# Substitutions in a helical minibinder against a Corynebacterium DUF6457 protein

The target was a DUF6457 domain-containing protein from Corynebacterium. Its site was a largely hydrophobic surface formed by several helices, with charged residues around the rim.

Target sequence: MRGRMLVSDQDTEADRMDRMYEWLGVVCDEFDIDRELLDAVVPQLLDLTRDVAHGPSRPAAPMTAFLLGIAATRGERATDGTVAAETDTAALARRVLAGATRLQEMIAKEY

Starting binder, 63 residues: QSSSIFKNEDDERLFVLIAFLLGVAVVRRERRRNGGGEVDERVISSAFEIALRLSFFLLDDDQ

Folding the sequences together gives this model.
Amino acid sequence: MRGRMLVSDQDTEADRMDRMYEWLGVVCDEFDIDRELLDAVVPQLLDLTRDVAHGPSRPAAPMTAFLLGIAATRGERATDGTVAAETDTAALARRVLAGATRLQEMIAKEY
Amino acid sequence: QSSSIFKNEDDERLFVLIAFLLGVAVVRRERRRNGGGEVDERVISSAFEIALRLSFFLLDDDQ
């Protein structure tokens, strides 16, 4: 990872992103969350975060993400019973991405 | 030019993603505690209030 993580006079955004993914992997392991969820959702969650912070407010961004995690994980009642046909992680990722998309659409219309 | 406790927006993004993972973890842990039953909404509400207080404390107003 020479160009991203190696010694630099400046702490670049790319270096911080790499450290972020590394730490989030540790957090996933601690919470018994499949790291594949992280790979599937982080890019869009970051886009949502930017939209929330620049639209509604900056403190709303972590709250929105927290609520999305809750809602998507609780959303098994909204499934048509196909969760067992796929990995739980894939179904959860789809709910997270769908929820994030809807929230971004709402922000774009109102802000 | 408001400043937050975080060094930059990337650190704030980390906090946001941790909050997302906590939301997932809270529901999954509560389901294990209840033997797969419905998640107690008081647990969700308490976690939400803590996250809300931390979000306002750690993130300044914009600019």

All structures and outcomes here were computed rather than measured, and real binding may differ.

The binder's first helix laid its hydrophobic middle across the target's Leu24, Phe31, Leu45 and Pro62, while its second helix covered the target's Met63 and Phe66. Each trial was built on, and compared with, the best design so far, called the parent.

## 1. I18V

I18V was predicted to be neutral, and the parent was kept. In the first helix, binder Ile18 had rested against target Leu24 and Val27, whereas the shorter valine only grazed Trp23 and Leu24. Close packing here appeared to be dispensable.

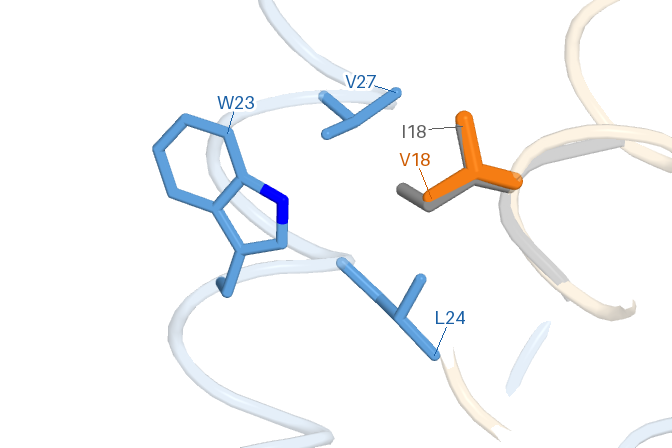
I18V beside target Trp23, Leu24 and Val27, with the old side chain gray, the new one orange and target residues blue. In every panel, a dashed line is a polar contact in that particular model; the text goes by what most predictions agree on, which may be fewer bonds.

## 2. F56V/D62E

F56V/D62E ranked level with the parent and was not retained. Binder position 56, in the second helix, only brushed target Pro59 with either side chain. In the binder's tail, Asp62 had lightly touched target Arg58, and glutamate found no stable partner. Neither position had much contact to lose.

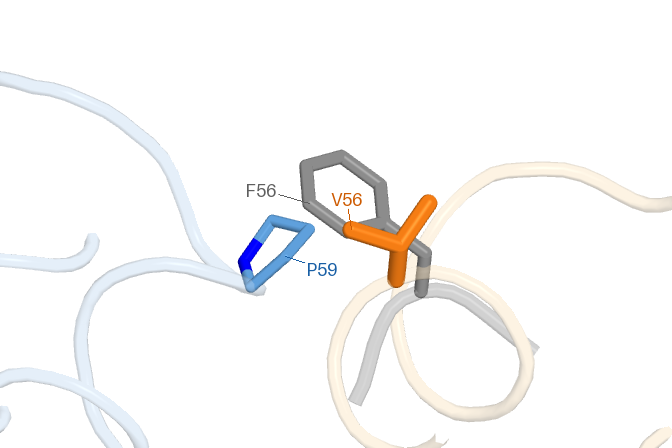
F56V next to target Pro59.

## 3. D10E

By the score, D10E was equivalent to the parent, which stayed. Binder Asp10, early in the first helix, had formed a salt bridge with target Arg16 while lying near the like-charged Glu13. Glutamate kept neither contact, so the loss of an attraction may have been offset by relief of a repulsion.

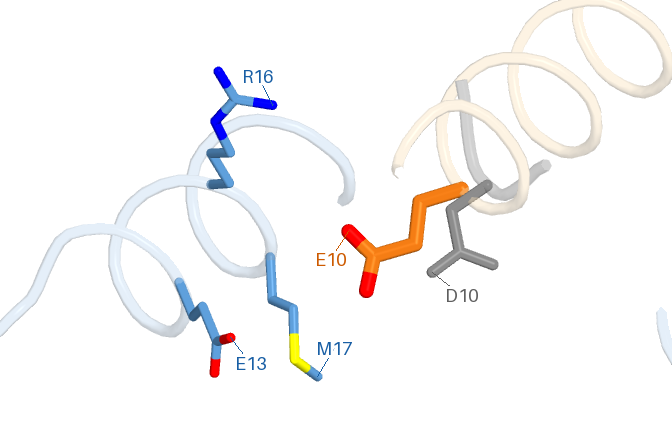
D10E with target Glu13, Arg16 and Met17.

## 4. D10N/L52V

The pair D10N/L52V was predicted to be neutral and was set aside. Uncharged asparagine gave up the salt bridge and only skimmed target Arg16. In the second helix, valine still lay against target Met63, as leucine had. Again, the binder seemed able to do without its bridge at position 10.

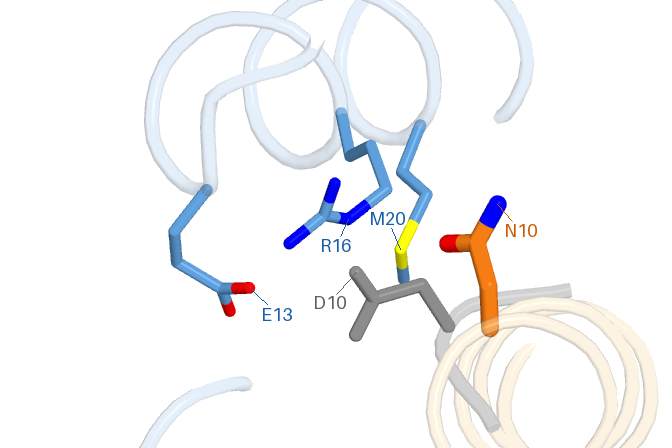
D10N with target Glu13, Arg16 and Met20.

## 5. R13K/D62E

R13K/D62E left the ranking about the same and did not replace the parent. Binder Lys13 preserved arginine's packing against target Leu46, but lost the salt bridge to Glu13 and sat near the positive Arg50. Binder Glu62 again had no lasting contact. New interactions elsewhere, including a bridge from binder Arg28 to target Glu76, may have compensated.

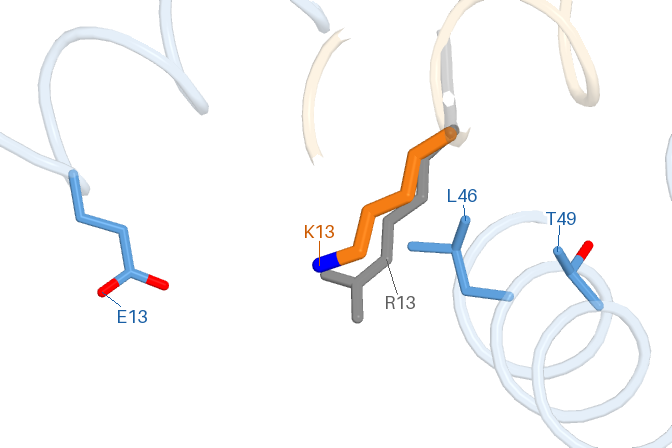
R13K among target Glu13, Leu46 and Thr49.

## 6. F6I

F6I ranked far better and became the parent. In the binder's N-terminal loop, Phe6 had made no consistent contact. Ile6 formed a backbone hydrogen bond to target Arg58, and binder Ser2 and Ser4 bonded to the same arginine. Since position 6 used its main chain, the side chain probably acted indirectly: β-branched isoleucine favors extended conformations, which could have presented the loop to the target.

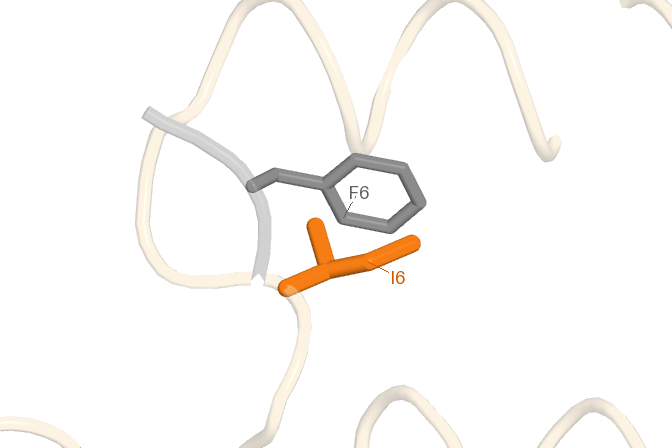
F6I, with no target residue near enough to be drawn.

## 7. L21M/G23Y

L21M/G23Y was predicted to be strongly deleterious and was discarded. Binder Leu21 had nestled among target Val27, Cys28, Phe31, Ile33 and Leu38, while binder Gly23 lay just within reach of target Phe66, Gly69 and Ile70. The variant could not be placed reliably on the target. Tyrosine may have been too large for the space glycine occupied, though methionine could also have disturbed the first helix's fit.

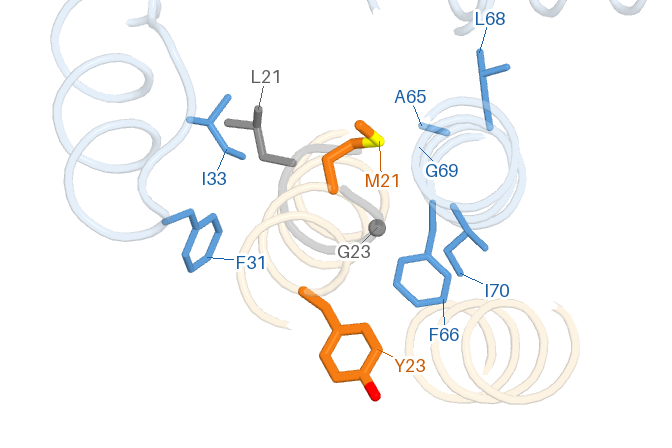
L21M/G23Y laid onto the parent's pose, with target residues including Phe31, Ile33, Phe66, Gly69 and Ile70.

## 8. R13I/A47P

R13I/A47P was far inferior by the score, so the parent stood. Binder Ile13 still met target Leu46 but could not pair with Glu13, and binder Pro47 lost alanine's light contact with target Phe66. The N-terminal loop's hydrogen bonds to target Arg58 also disappeared. Proline lacks an amide hydrogen and may have distorted the second helix, but its effect was not isolated.

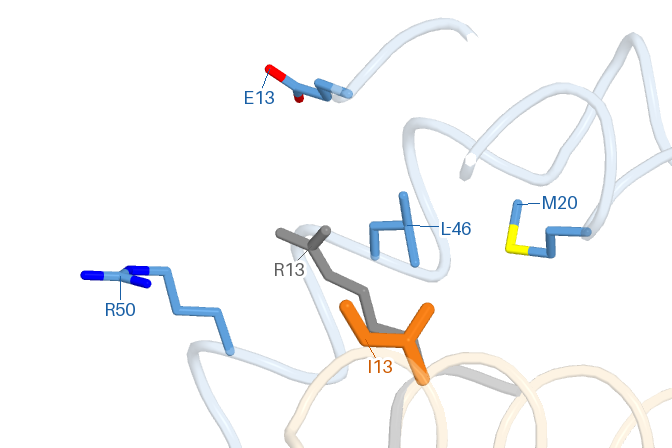
R13I with target Glu13, Met20, Leu46 and Arg50.

## 9. A51Y

A51Y was predicted to destabilize the complex and was rejected. In the second helix, binder Ala51 had fitted against target Met63 and Phe66. Tyrosine, despite its size, only grazed Met63, and binder Ser2 lost its hydrogen bond to target Arg58. The ring probably could not fit where a methyl group had sat.

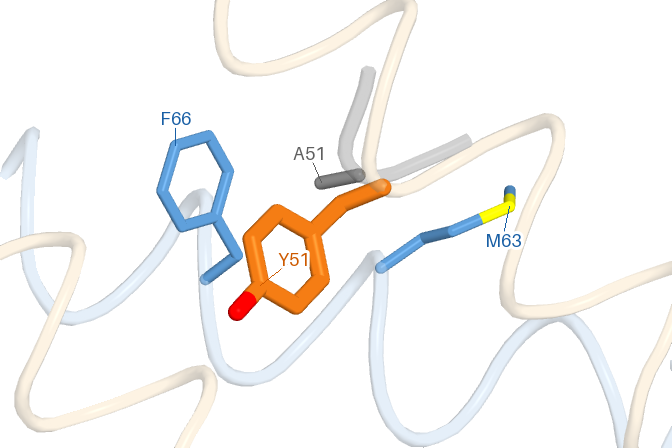
A51Y beside target Met63 and Phe66.

## 10. L52K

L52K was superior by the score and was carried forward. Lysine lay against target Met63 as leucine had, something its long aliphatic stem allows while the charge stays solvated. Binder Ala47 and Phe56 gained packing against target Phe66 and Met63, respectively, and binder Leu59 gained a backbone hydrogen bond to target Arg58. Binder Ala51 lost its packing with target Met63. Together, these changes suggested a small, favorable resettling of the second helix.

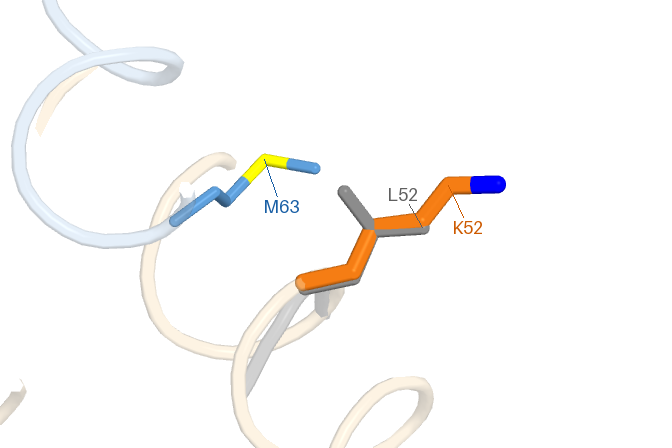
L52K next to target Met63.

## 11. L14F/D61A

With L14F/D61A the design ranked worse, and both substitutions were dropped. Binder Phe14 contacted target Trp23 and Leu24, just as leucine had, while alanine removed the salt bridge from binder Asp61 to target Arg58. Binder Leu21 also lost target Phe31, and binder Phe56 lost target Met63. Either the missing charge in the tail or the added bulk in the first helix could have been responsible.

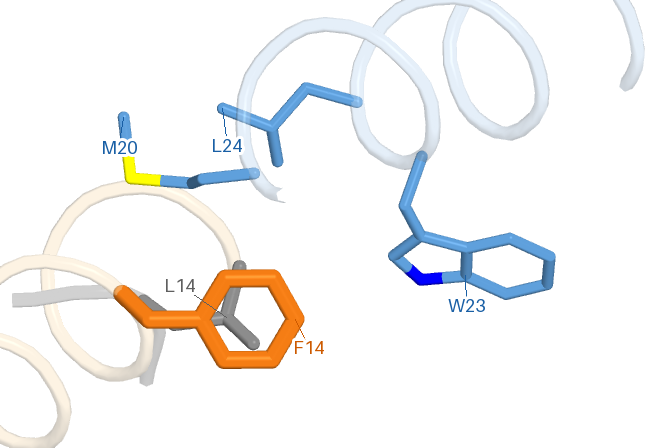
L14F with target Met20, Trp23 and Leu24.

## 12. I6F

The reversion I6F was predicted to destabilize the complex greatly, so isoleucine stayed. Phenylalanine had no stable contact, and the hydrogen bonds from binder positions 2, 4 and 6 to target Arg58 all vanished, as did the bridge from binder Glu41 to target Arg74. Binder Lys52 had evidently not made the loop expendable.

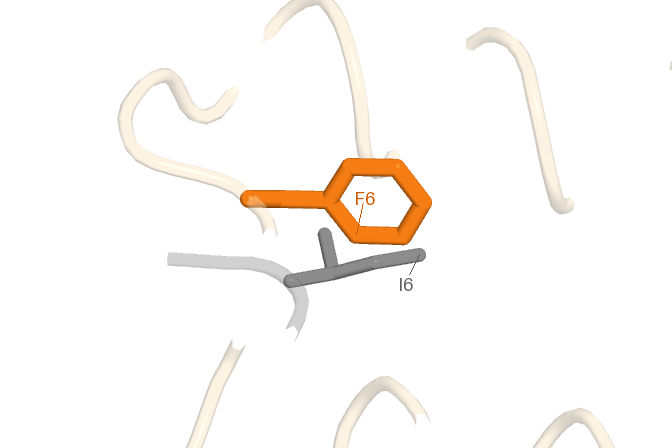
I6F, with no target residue within drawing range.

## 13. I6D/R28H

I6D/R28H ranked far worse and was not kept. Binder Asp6 made no persistent contact, and the loop again let go of target Arg58, despite the complementary charge. Late in the first helix, binder His28 leaned on target Thr73 but lacked arginine's salt bridge to Glu76. The loop's behavior echoed trial 12, although histidine may have added to the cost.

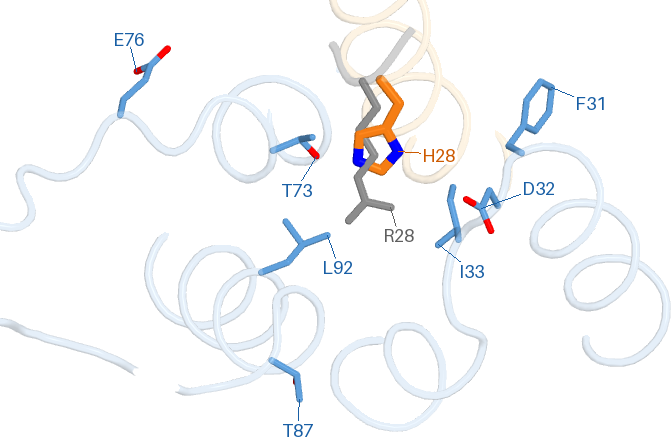
R28H with target residues including Phe31, Asp32, Ile33, Thr73 and Glu76.

## 14. A19M/V26I

A19M/V26I was predicted to be beneficial and became the parent. Binder Ala19 had reached only target Pro62, whereas methionine extended to Phe66 as well. Binder Ile26 added a glancing contact with target Ile70 to valine's faint one with Phe66. Both substitutions put more nonpolar surface on the first helix, plausibly filling space around that aromatic ring, but their contributions were not separated.

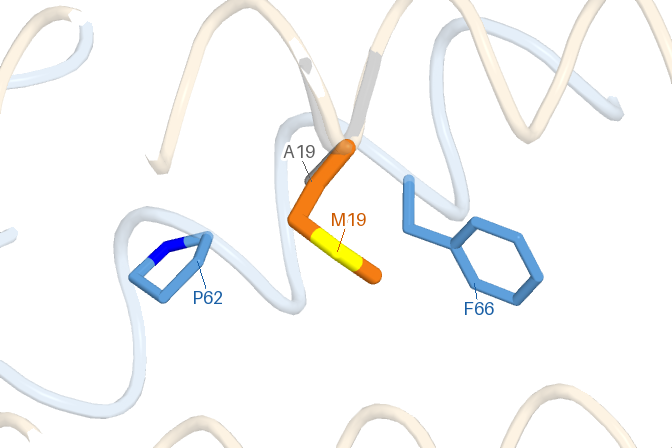
A19M beside target Pro62 and Phe66.

## 15. L17S

L17S was on a par with the parent by the score and was not adopted. Binder Leu17 had touched target Met20, Leu24, Val42, Leu45 and Leu46, of which serine kept only Leu24. Binder Ile26 settled more closely against target Phe66. A small polar residue would normally be costly in such a hydrophobic setting, and the contacts did not explain this tolerance.

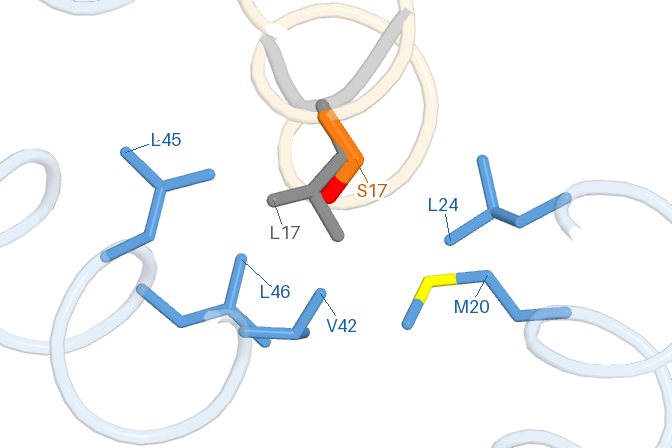
L17S among target Met20, Leu24, Val42, Leu45 and Leu46.

## 16. I6F/M19F

The prediction for I6F/M19F was strongly deleterious, leaving the parent in place. Binder Phe19 kept methionine's contacts with target Pro62 and Phe66. However, binder positions 6 and 59 lost their backbone hydrogen bonds to target Arg58. Given trial 12, I6F could account for the decline, so the merit of phenylalanine at position 19 remained unclear.

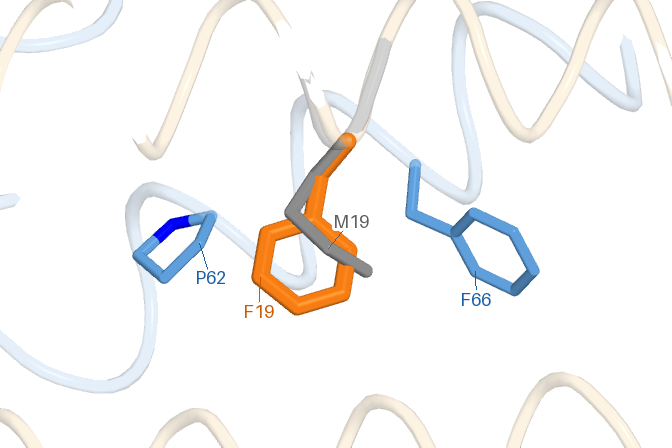
M19F beside target Pro62 and Phe66.

## 17. G36D/E41D

G36D/E41D ranked about the same as the parent and went no further. Binder position 36, in the loop between the helices, stayed clear of the target as either residue. In the second helix, binder Asp41 maintained glutamate's salt bridge to target Arg74, suggesting that either acid had enough reach.

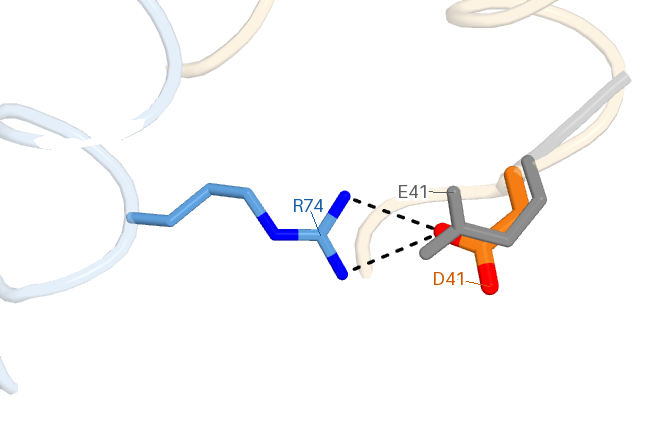
E41D next to target Arg74.

## 18. L14I

L14I was predicted to be neutral, and leucine was retained. The binder side chain exchanged target Trp23 and Leu24 for Met20. This broad nonpolar patch apparently offered an aliphatic residue more than one comparable way to sit.

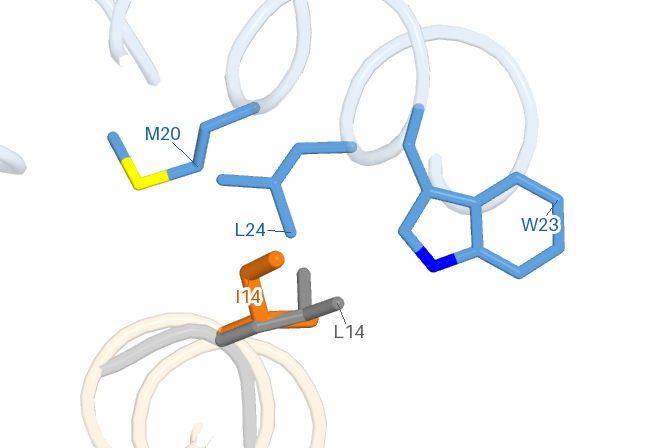
L14I with target Met20, Trp23 and Leu24.

## 19. I6F

I6F, now made in the parent carrying A19M/V26I, was far inferior by the score and was rejected. Target Arg58 lost its backbone hydrogen bonds from binder positions 6 and 59 and its salt bridge with binder Asp61. A new bridge from binder Arg32 to target Asp32 did not make up the difference. The loop's serine bonds were not lost this time, so they alone could not explain the preference for isoleucine.

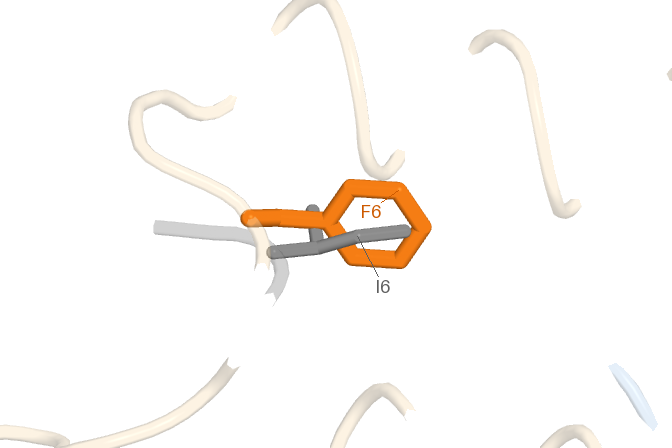
I6F in close-up, with no target residue close enough to show.

## What the target wants from a binder

The best design came from trial 14. It carried F6I/A19M/V26I/L52K, ranked far better than the start and had a confidently predicted interface.

Final binder: QSSSIIKNEDDERLFVLIMFLLGVAIVRRERRRNGGGEVDERVISSAFEIAKRLSFFLLDDDQ

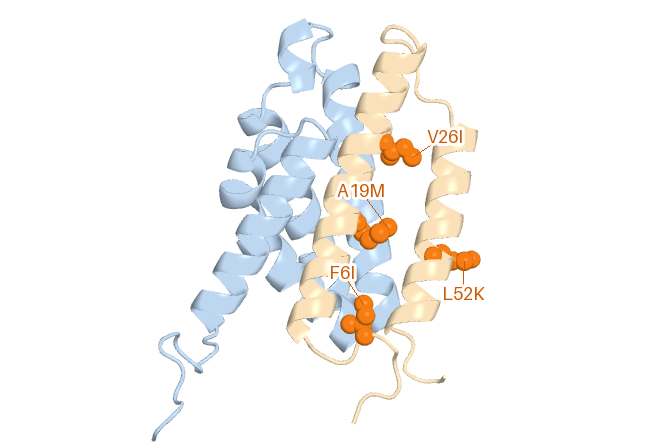
The final complex, with the target pale blue, the binder pale orange and side chains that differ from the start as orange spheres.

Above all, the predictions favored a binder that engaged target Arg58. The best design did so through Ser2, Ser4, the backbones of Ile6 and Leu59, and the carboxylates of Glu12 and Asp61. Isoleucine at binder position 6 was the clearest preference, probably because it shaped the loop.

The modelled hydrophobic core rested on binder Val16, Phe20, Leu21 and Val24 in the first helix and Phe48 in the second, though none was varied alone. Around target Met63 and Phe66, the predictions favored a small residue at binder position 51, lysine at 52, and methionine at 19 together with isoleucine at 26. Binder positions 10, 14, 17 and 18 each tolerated a single substitution, and either acid served at 41.

The predictions argued against phenylalanine at binder position 6 and tyrosine at 51. With less certainty, because each came paired with another substitution, they also disfavored aspartate at 6, a bulky ring in place of Gly23, proline within the second helix and removal of the acid at 61.